Side-chain changes in a minibinder for a Eubacteriales protein

The target is a large polyvalent protein-associated domain-containing protein from Eubacteriales, possibly just one domain of it.

Target sequence: MNEKSTYYLIREHLVGKKEDERFYLFQNGEWITDTENVIMDHLMGYDPTEPPGSPYAMYNMSIMDEIEDISYDEAMKIIGEQK

Starting minibinder: MILLGRRRRERRREERRRRRRIRKAFIIAANEKVAELLRENPGSDDIEELIEKVKEILLELYKEHGEISEDEFKDIFKYFKKIVKKYIERLRSQ

Here is the predicted structure of the unmutated complex.
């Protein structure tokens, strides 16, 4: 129960996951810690091109629409195709 | 090919999409209220008070959108705490 992972797909090609309270992106055949908060920024609709404090910086629907939840099987299939 | 297994997988996908829509609605409502809070408190130096108000907003929404997970709620709240601190820090440096 404590090891449940959630998987994400960003812009139809970038696979991410949340595992043990940390976010990771799959890049170059490896799971890399998401230090730039790409996953949470997409989930929250944060637009980094807007000035901080802008009313449009925090809930950009276009950005929120770029990320979706996917299953483990879907994630592994996409990762396998990228090799 | 098993029709029951196919139907079950399709139901899981549909349920996942529905939960995504519910989570998205929660986040949109939360963003709107937090943005309003920040706009209405431009001179506030009390970060702790603002964070407490954000928590109250999110808890009220959580009661209305009870299908998001506790883990998702915690992630969202942690993110908003960061945004509030960043917003105040920017205002102080202007």
């Amino acid at each position: 129960m404590n090891e449940k992972s959630t998987y994400y797909l960003i812009r139809e090609h970038l696979v991410g996951k949340k595992e043990d309270e940390r976010f990771y992106l799959f890049q170059n055949g490896e799971w890399i810690t998401d230090t730039e908060n790409v996953i949470m920024d997409h989930l929250m609709g944060y637009d980094p091109t807007e000035p901080p404090g802008s009313p449009y910086a925090m809930y950009n629907m276009s950005i929120m629409d770029e990320i979706e939840d996917i299953s483990y099987d879907e994630a592994m299939k996409i990762i396998g195709e990228q090799k | 090919m098993i029709l029951l297994g196919r139907r079950r997988r399709e139901r899981r996908r549909e349920e996942r999409r529905r939960r995504r829509r519910i989570r998205k609605a929660f986040i949109i409502a939360a963003n709107e209220k937090v943005a309003e809070l920040l706009r209405e408190n431009p001179g506030s130096d009390d970060i702790e008070e603002l964070i407490e108000k954000v928590k109250e907003i999110l808890l009220e929404l959580y009661k209305e959108h009870g299908e998001i997970s506790e883990d998702e709620f915690k992630d969202i709240f942690k993110y908003f705490k960061k945004i509030v601190k960043k917003y105040i820090e920017r205002l102080r440096s202007q």

All structures and binding outcomes here are computational predictions, and none has been measured.

The first candidate puts tyrosine in place of the binder's Ile27 and asparagine in place of its Asp71. Ile27, on helix 1, packs against the target's Met44 and Met64, while Asp71, on helix 3, grazes the target's Lys18. Predicted affinity is greatly compromised. No reliable pose emerges, perhaps because a ring is too bulky for the space beside the methionines. The starting sequence remains the working design, the one each candidate is built on and compared with.

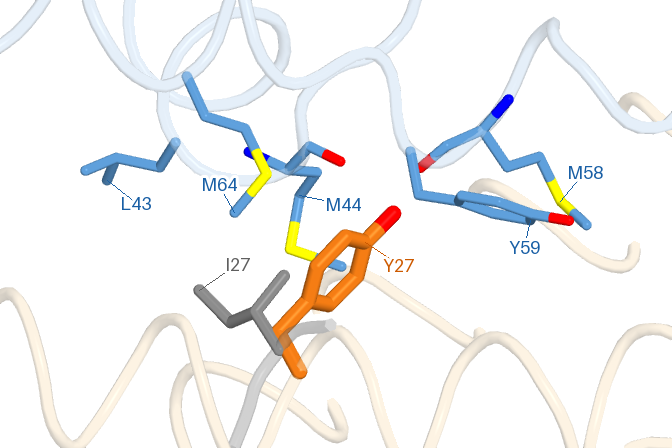
Tyrosine (orange) in place of Ile27 (gray), laid onto the earlier pose near target Met44 and Met64 (blue). In every panel, a dashed line is a polar contact in that particular model; the description keeps to bonds found in a majority of the models.

Next come tyrosines in place of Arg16 and Arg20 on helix 1. Arg16 lies along the target's Asp69, Ile70 and Ser71 and forms a salt bridge with its Glu74. Arg20 touches the target's Glu68 and hydrogen-bonds to its Ile67 backbone. The modelled pair appears to impair binding. Tyr16 keeps the packing and Tyr20 bonds to target Met64 and Asp65, but Glu74 loses its bridges to both binder Arg16 and Arg13, a plausible cost.

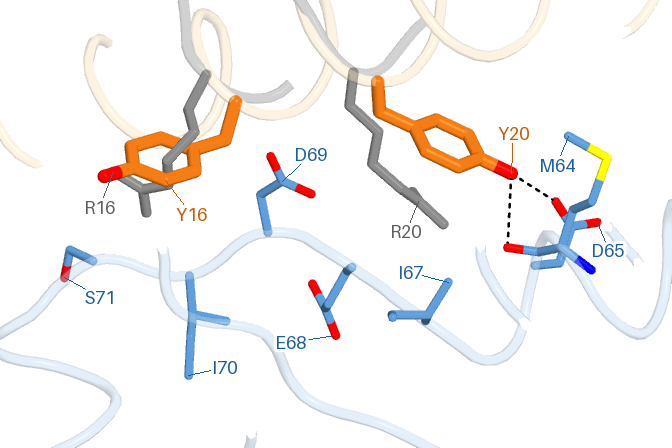
Tyrosines in place of Arg16 and Arg20, with target Asp65, Asp69 and Ile70.

Now take glutamine in place of Arg20 and valine in place of Ile27, the residues facing the target's Glu68 and its two methionines respectively. For this binder, the pair is predicted to help binding. Gln20 rests on the target's Asp69 and hydrogen-bonds to its backbone, and Val27 keeps both methionine contacts. A neutral amide may suit that strand, although either change could be responsible. Both enter the working design.

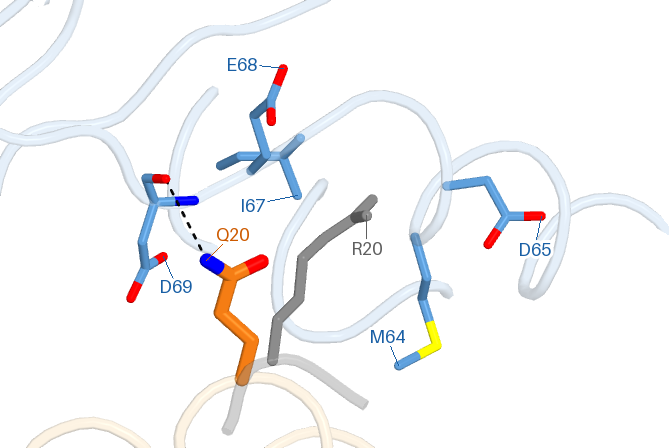
Glutamine in place of Arg20, with target Ile67, Glu68 and Asp69.

On helix 3, glutamine goes in place of Asp71, near the target's Lys18, and methionine in place of Ile76, which packs against the target's Met44. Binding drops sharply, per the model. The new residues make similar contacts, but binder Asp75 loses touch with target Phe23 and Met40, so the helix may sit less well.

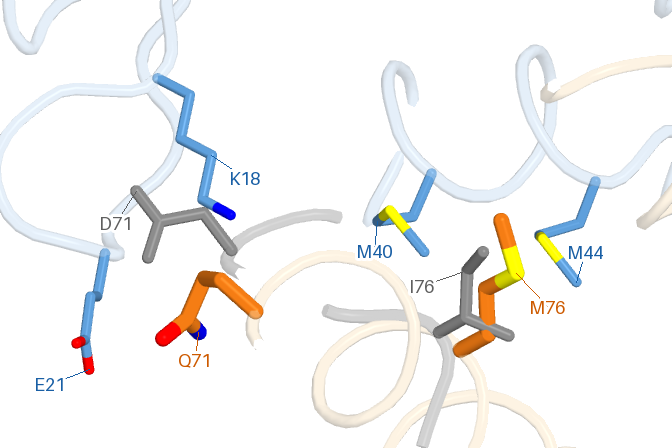
Methionine in place of Ile76 and glutamine in place of Asp71, with target Lys18 and Met44.

Consider glutamate in place of Gln20, the partner of the target's Asp69, with arginine in place of Asp75. Asp75 forms a salt bridge with the target's Lys18 and rests on its Phe23 and Met40. The likely effect is much weaker binding. The model settles on no trustworthy pose, and repulsion is a reasonable explanation, since each change puts like charges together.

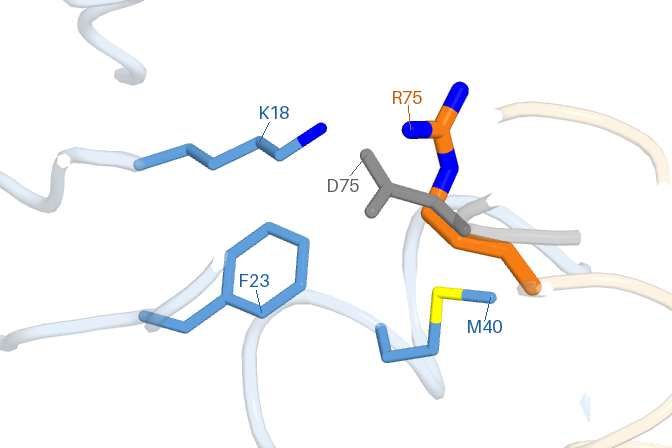
Arginine in place of Asp75, with target Lys18, Phe23 and Met40.

Another candidate has methionine in place of Asn31 on helix 1 and glutamate in place of Asp71. Asn31 hydrogen-bonds to the backbone of the target's Met44, and Asp71 only brushes its Lys18. The modelled variant is seemingly a weaker binder. Met31 packs against target Met44, Met58 and Tyr59, and Glu71 gains a salt bridge to Lys18. These additions may not repay the lost hydrogen bond.

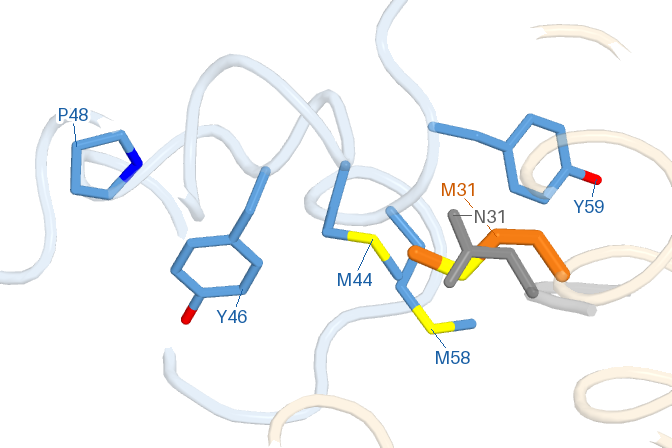
Methionine in place of Asn31, with target Met44, Met58 and Tyr59.

We return to the residues beside the target's Lys18 and Met44, with tyrosine in place of Asp71 and valine in place of Ile76. Computed affinity is severely compromised. Tyr71 just reaches target Glu3, and Val76 still meets Met44. However, binder Asp75 leaves target Phe23 and binder Tyr79 leaves target Asp41, again suggesting a disturbed helix 3.

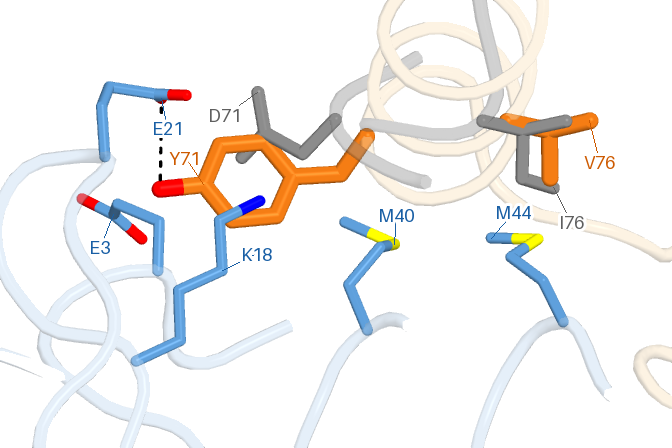
Tyrosine in place of Asp71 and valine in place of Ile76, with target Glu3, Lys18 and Met44.

Here alanine stands in place of Asp75, the partner of the target's Lys18, and arginine in place of Tyr87, which has no steady target contact. In the model, this appears to impair binding greatly. The binder shifts, Ala75 hardly reaches target Lys18 and Met40, and Arg87 finds no lasting partner. The missing salt bridge is the likelier cause.

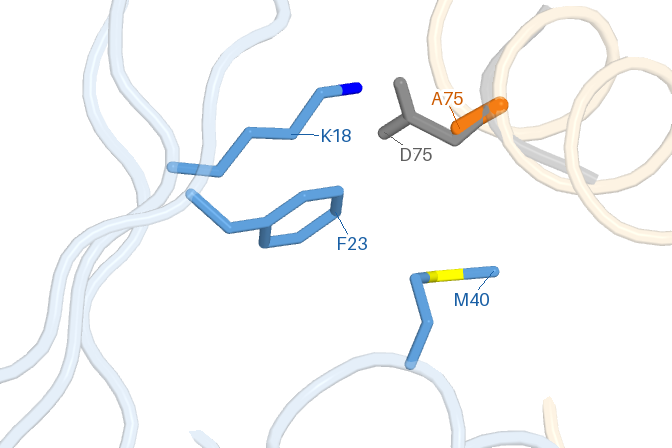
Alanine in place of Asp75, with target Lys18, Phe23 and Met40.

Further along helix 3, arginine goes in place of Lys82, which grazes the target's Asn37, and valine in place of Leu91, which makes no steady contact. This pair is expected to help binding. Arg82 packs against Asn37 and forms a salt bridge with target Asp41, while binder Tyr79 moves from Asp41 to target Tyr46. Arginine's longer reach may explain the gain, though it is not tested apart from Val91. Both changes are carried forward.

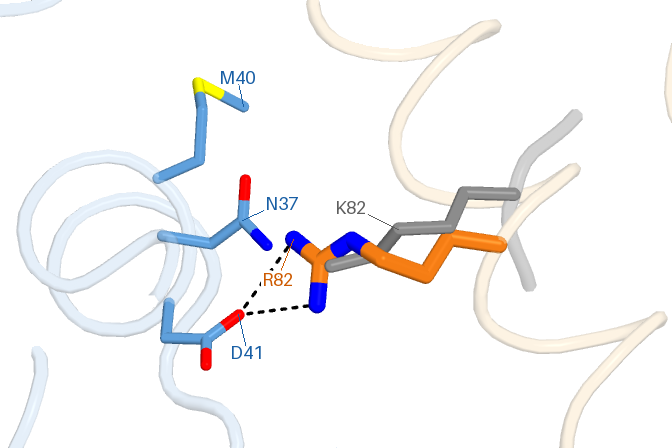
Arginine in place of Lys82, with target Asn37 and Asp41.

The next changes are threonine in place of Asn31 and tyrosine in place of Phe80. Asn31 bonds to the target's Met44 backbone and touches its Met58 and Tyr59, while Phe80 packs against Met44 and Met58. Modelled binding falls. Both replacements keep the packing, but the hydrogen bond goes, and binder Val34 and Ala35 leave Met58. The hold on that target loop probably loosens.

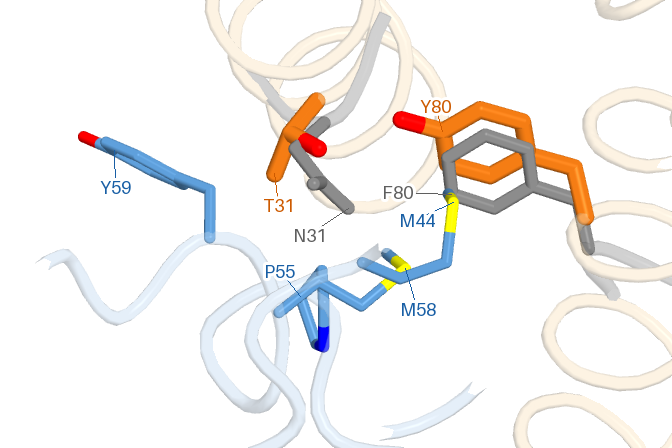
Threonine in place of Asn31 and tyrosine in place of Phe80, with target Met44, Met58 and Tyr59.

On helix 1, we put tryptophan in place of Val27 and phenylalanine in place of Arg39, which rest on the target's Met44 and Pro55 respectively. Binding is likely to become far weaker. No dependable pose results, consistent with crowding by a large ring at position 27.

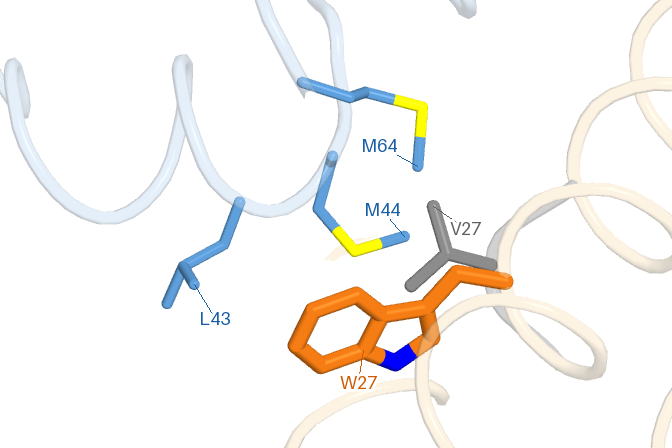
Tryptophan in place of Val27, with target Leu43, Met44 and Met64.

Now glutamine goes in place of Val27 and glutamate in place of Asn31, both of which contact the target's Met44. The modelled variant seems a much weaker binder. Its placement is uncertain, so contacts cannot be read, but burying an amide and a charge among methionines would probably be costly.

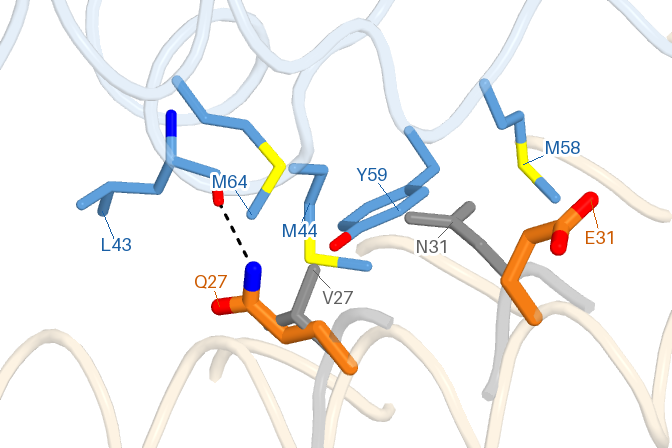
Glutamine in place of Val27 and glutamate in place of Asn31, with target Met44, Met58 and Tyr59.

Take lysine in place of Leu38, a helix 1 residue without steady target contact, and histidine in place of Phe80, which lies against the target's Met44 and Met58. Predicted affinity is compromised. Neither replacement keeps a contact, and binder Val34 and Ala35 also leave Met58. Histidine is probably too polar for this greasy patch.

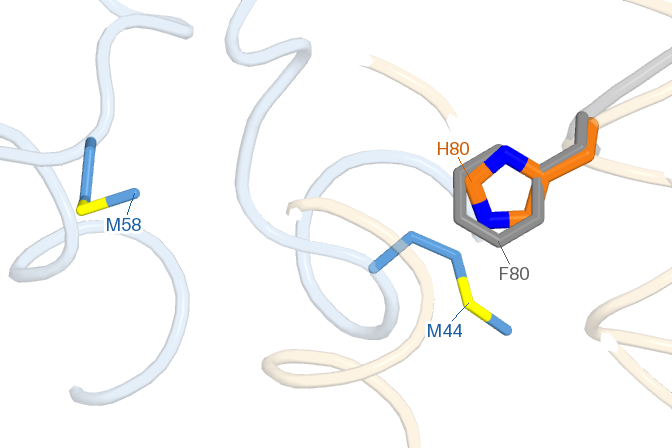
Histidine in place of Phe80, with target Met44 and Met58.

The following candidate has glutamate in place of Arg23, which forms a salt bridge with the target's Asp69, and tyrosine in place of the noncontacting Leu38. As modelled, it appears to impair binding severely. No convincing pose is found, plausibly because attraction to Asp69 turns into repulsion.

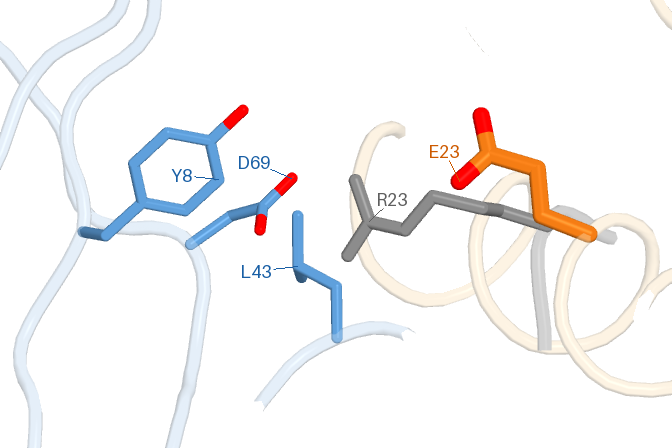
Glutamate in place of Arg23, laid onto the earlier pose near target Tyr8, Leu43 and Asp69.

Histidine now goes in place of Gln20, bonded to the target's Asp69 backbone, and glutamine in place of Asp71, which sits near the like charge of the target's Glu21. The pair is predicted to hinder binding greatly. The binder shifts, and both new residues merely skim the target. Losing the backbone bond may outweigh any relief from repulsion.

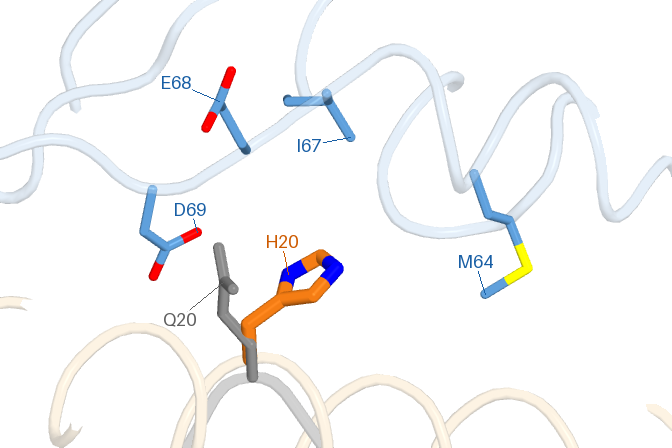
Histidine in place of Gln20, with target Met64, Ile67 and Asp69.

On helix 3, consider threonine in place of Tyr79, which packs against the target's Met44 and Tyr46, and methionine in place of Arg82, the partner of its Asn37 and Asp41. Binding declines in the model. Thr79 touches target Met40 and Met44 but not Tyr46, and Met82 cannot form the salt bridge. Either loss could matter.

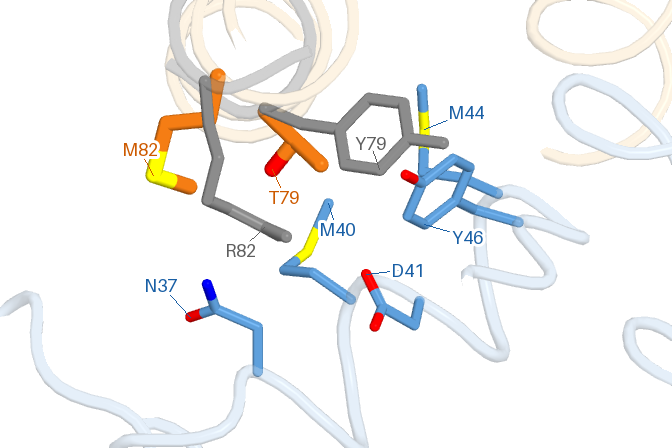
Threonine in place of Tyr79 and methionine in place of Arg82, with target Asp41, Met44 and Tyr46.

Next is isoleucine in place of Val27, beside the target's Met44, with phenylalanine in place of Tyr79, beside its Met44 and Tyr46. The likely result is binding that is neither stronger nor weaker. Phe79 keeps both contacts, suggesting the hydroxyl is dispensable, and Ile27 also reaches target Met64. The working design stays as it is.

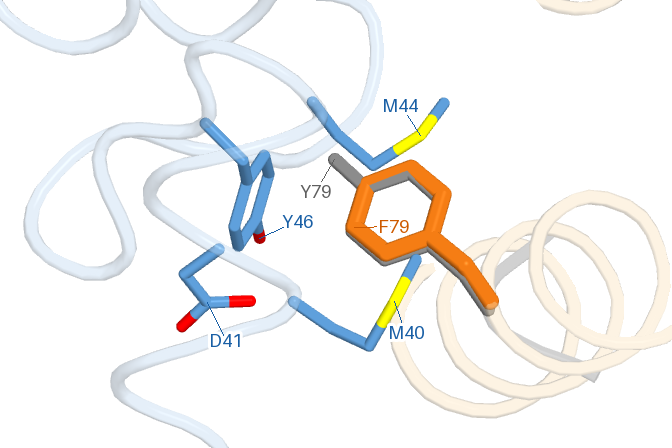
Phenylalanine in place of Tyr79, with target Met44 and Tyr46.

Here phenylalanine goes in place of Val27, against the target's Met44, and isoleucine in place of Asp75, paired with its Lys18. The modelled variant looks a far weaker binder. It has no reliable pose, and both crowding at position 27 and the loss of the acid at 75 are possible causes.

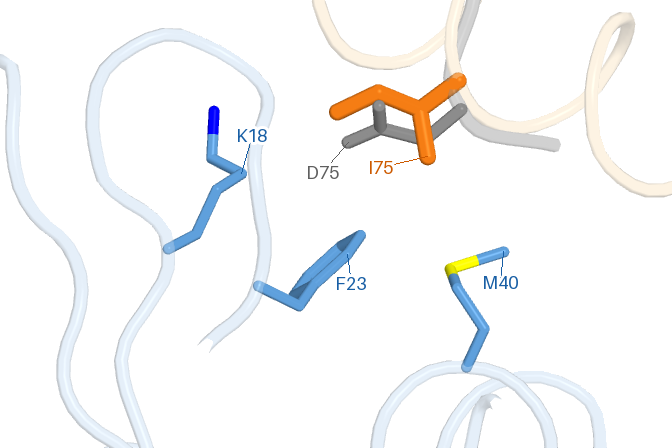
Isoleucine in place of Asp75, with target Lys18, Phe23 and Met40.

We then put glycine in place of Gln20, which bonds to the target's Asp69, and isoleucine in place of Val27, next to its Met44. Computed affinity is compromised. Ile27 packs against target Met44 and Met64, while Gly20 makes no steady contact. Since Ile27 was tolerated alongside Phe79, suspicion falls on glycine, which removes the hydrogen bond and tends to destabilize helices.

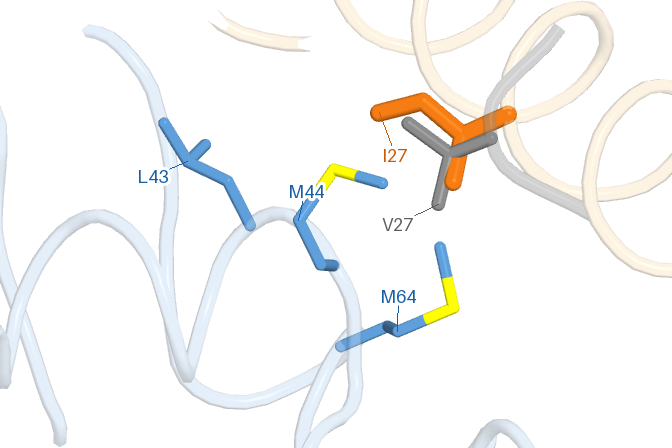
Isoleucine in place of Val27, with target Leu43, Met44 and Met64.

The best design overall carries Gln20, Val27, Arg82 and Val91. It has a confidently modelled interface and is predicted to bind far better than the start.

Final sequence: MILLGRRRRERRREERRRRQRIRKAFVIAANEKVAELLRENPGSDDIEELIEKVKEILLELYKEHGEISEDEFKDIFKYFKRIVKKYIERVRSQ

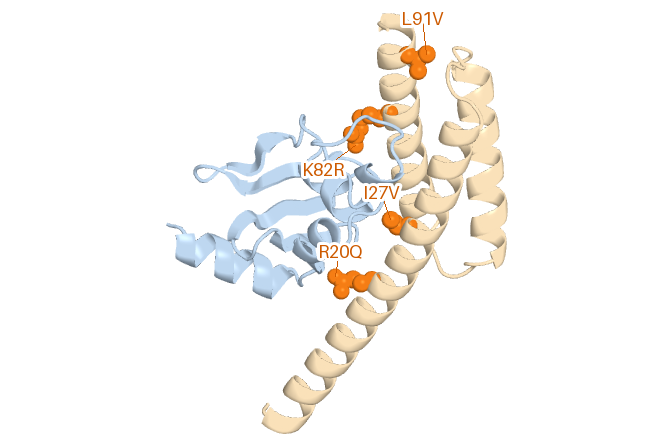
The final complex, with the target pale blue, the binder pale orange and the changed side chains as orange spheres.

The predictions favor two binder helices packed around the target's Met44 and Met58. Binder position 27 suits valine or isoleucine, position 76 does best with its isoleucine, position 79 accepts tyrosine or phenylalanine, and position 80 prefers phenylalanine. Around this nonpolar core, they favor Gln20 and Asn31 for hydrogen bonds to the target's backbone. They also favor matched charges, with binder Arg16, Arg23 and Arg82 facing target Glu74, Asp69 and Asp41, and binder Asp75 facing target Lys18.

Because every candidate changes two residues, these preferences remain inferences. They argue against rings or polar groups at binder position 27, more polar rings at 80, glycine or histidine at 20, acids facing the target's Asp69, and removing the acid at 75. Binder Asp71 is also best kept: despite its nearness to the target's Glu21, every candidate that replaces it is predicted to bind less well.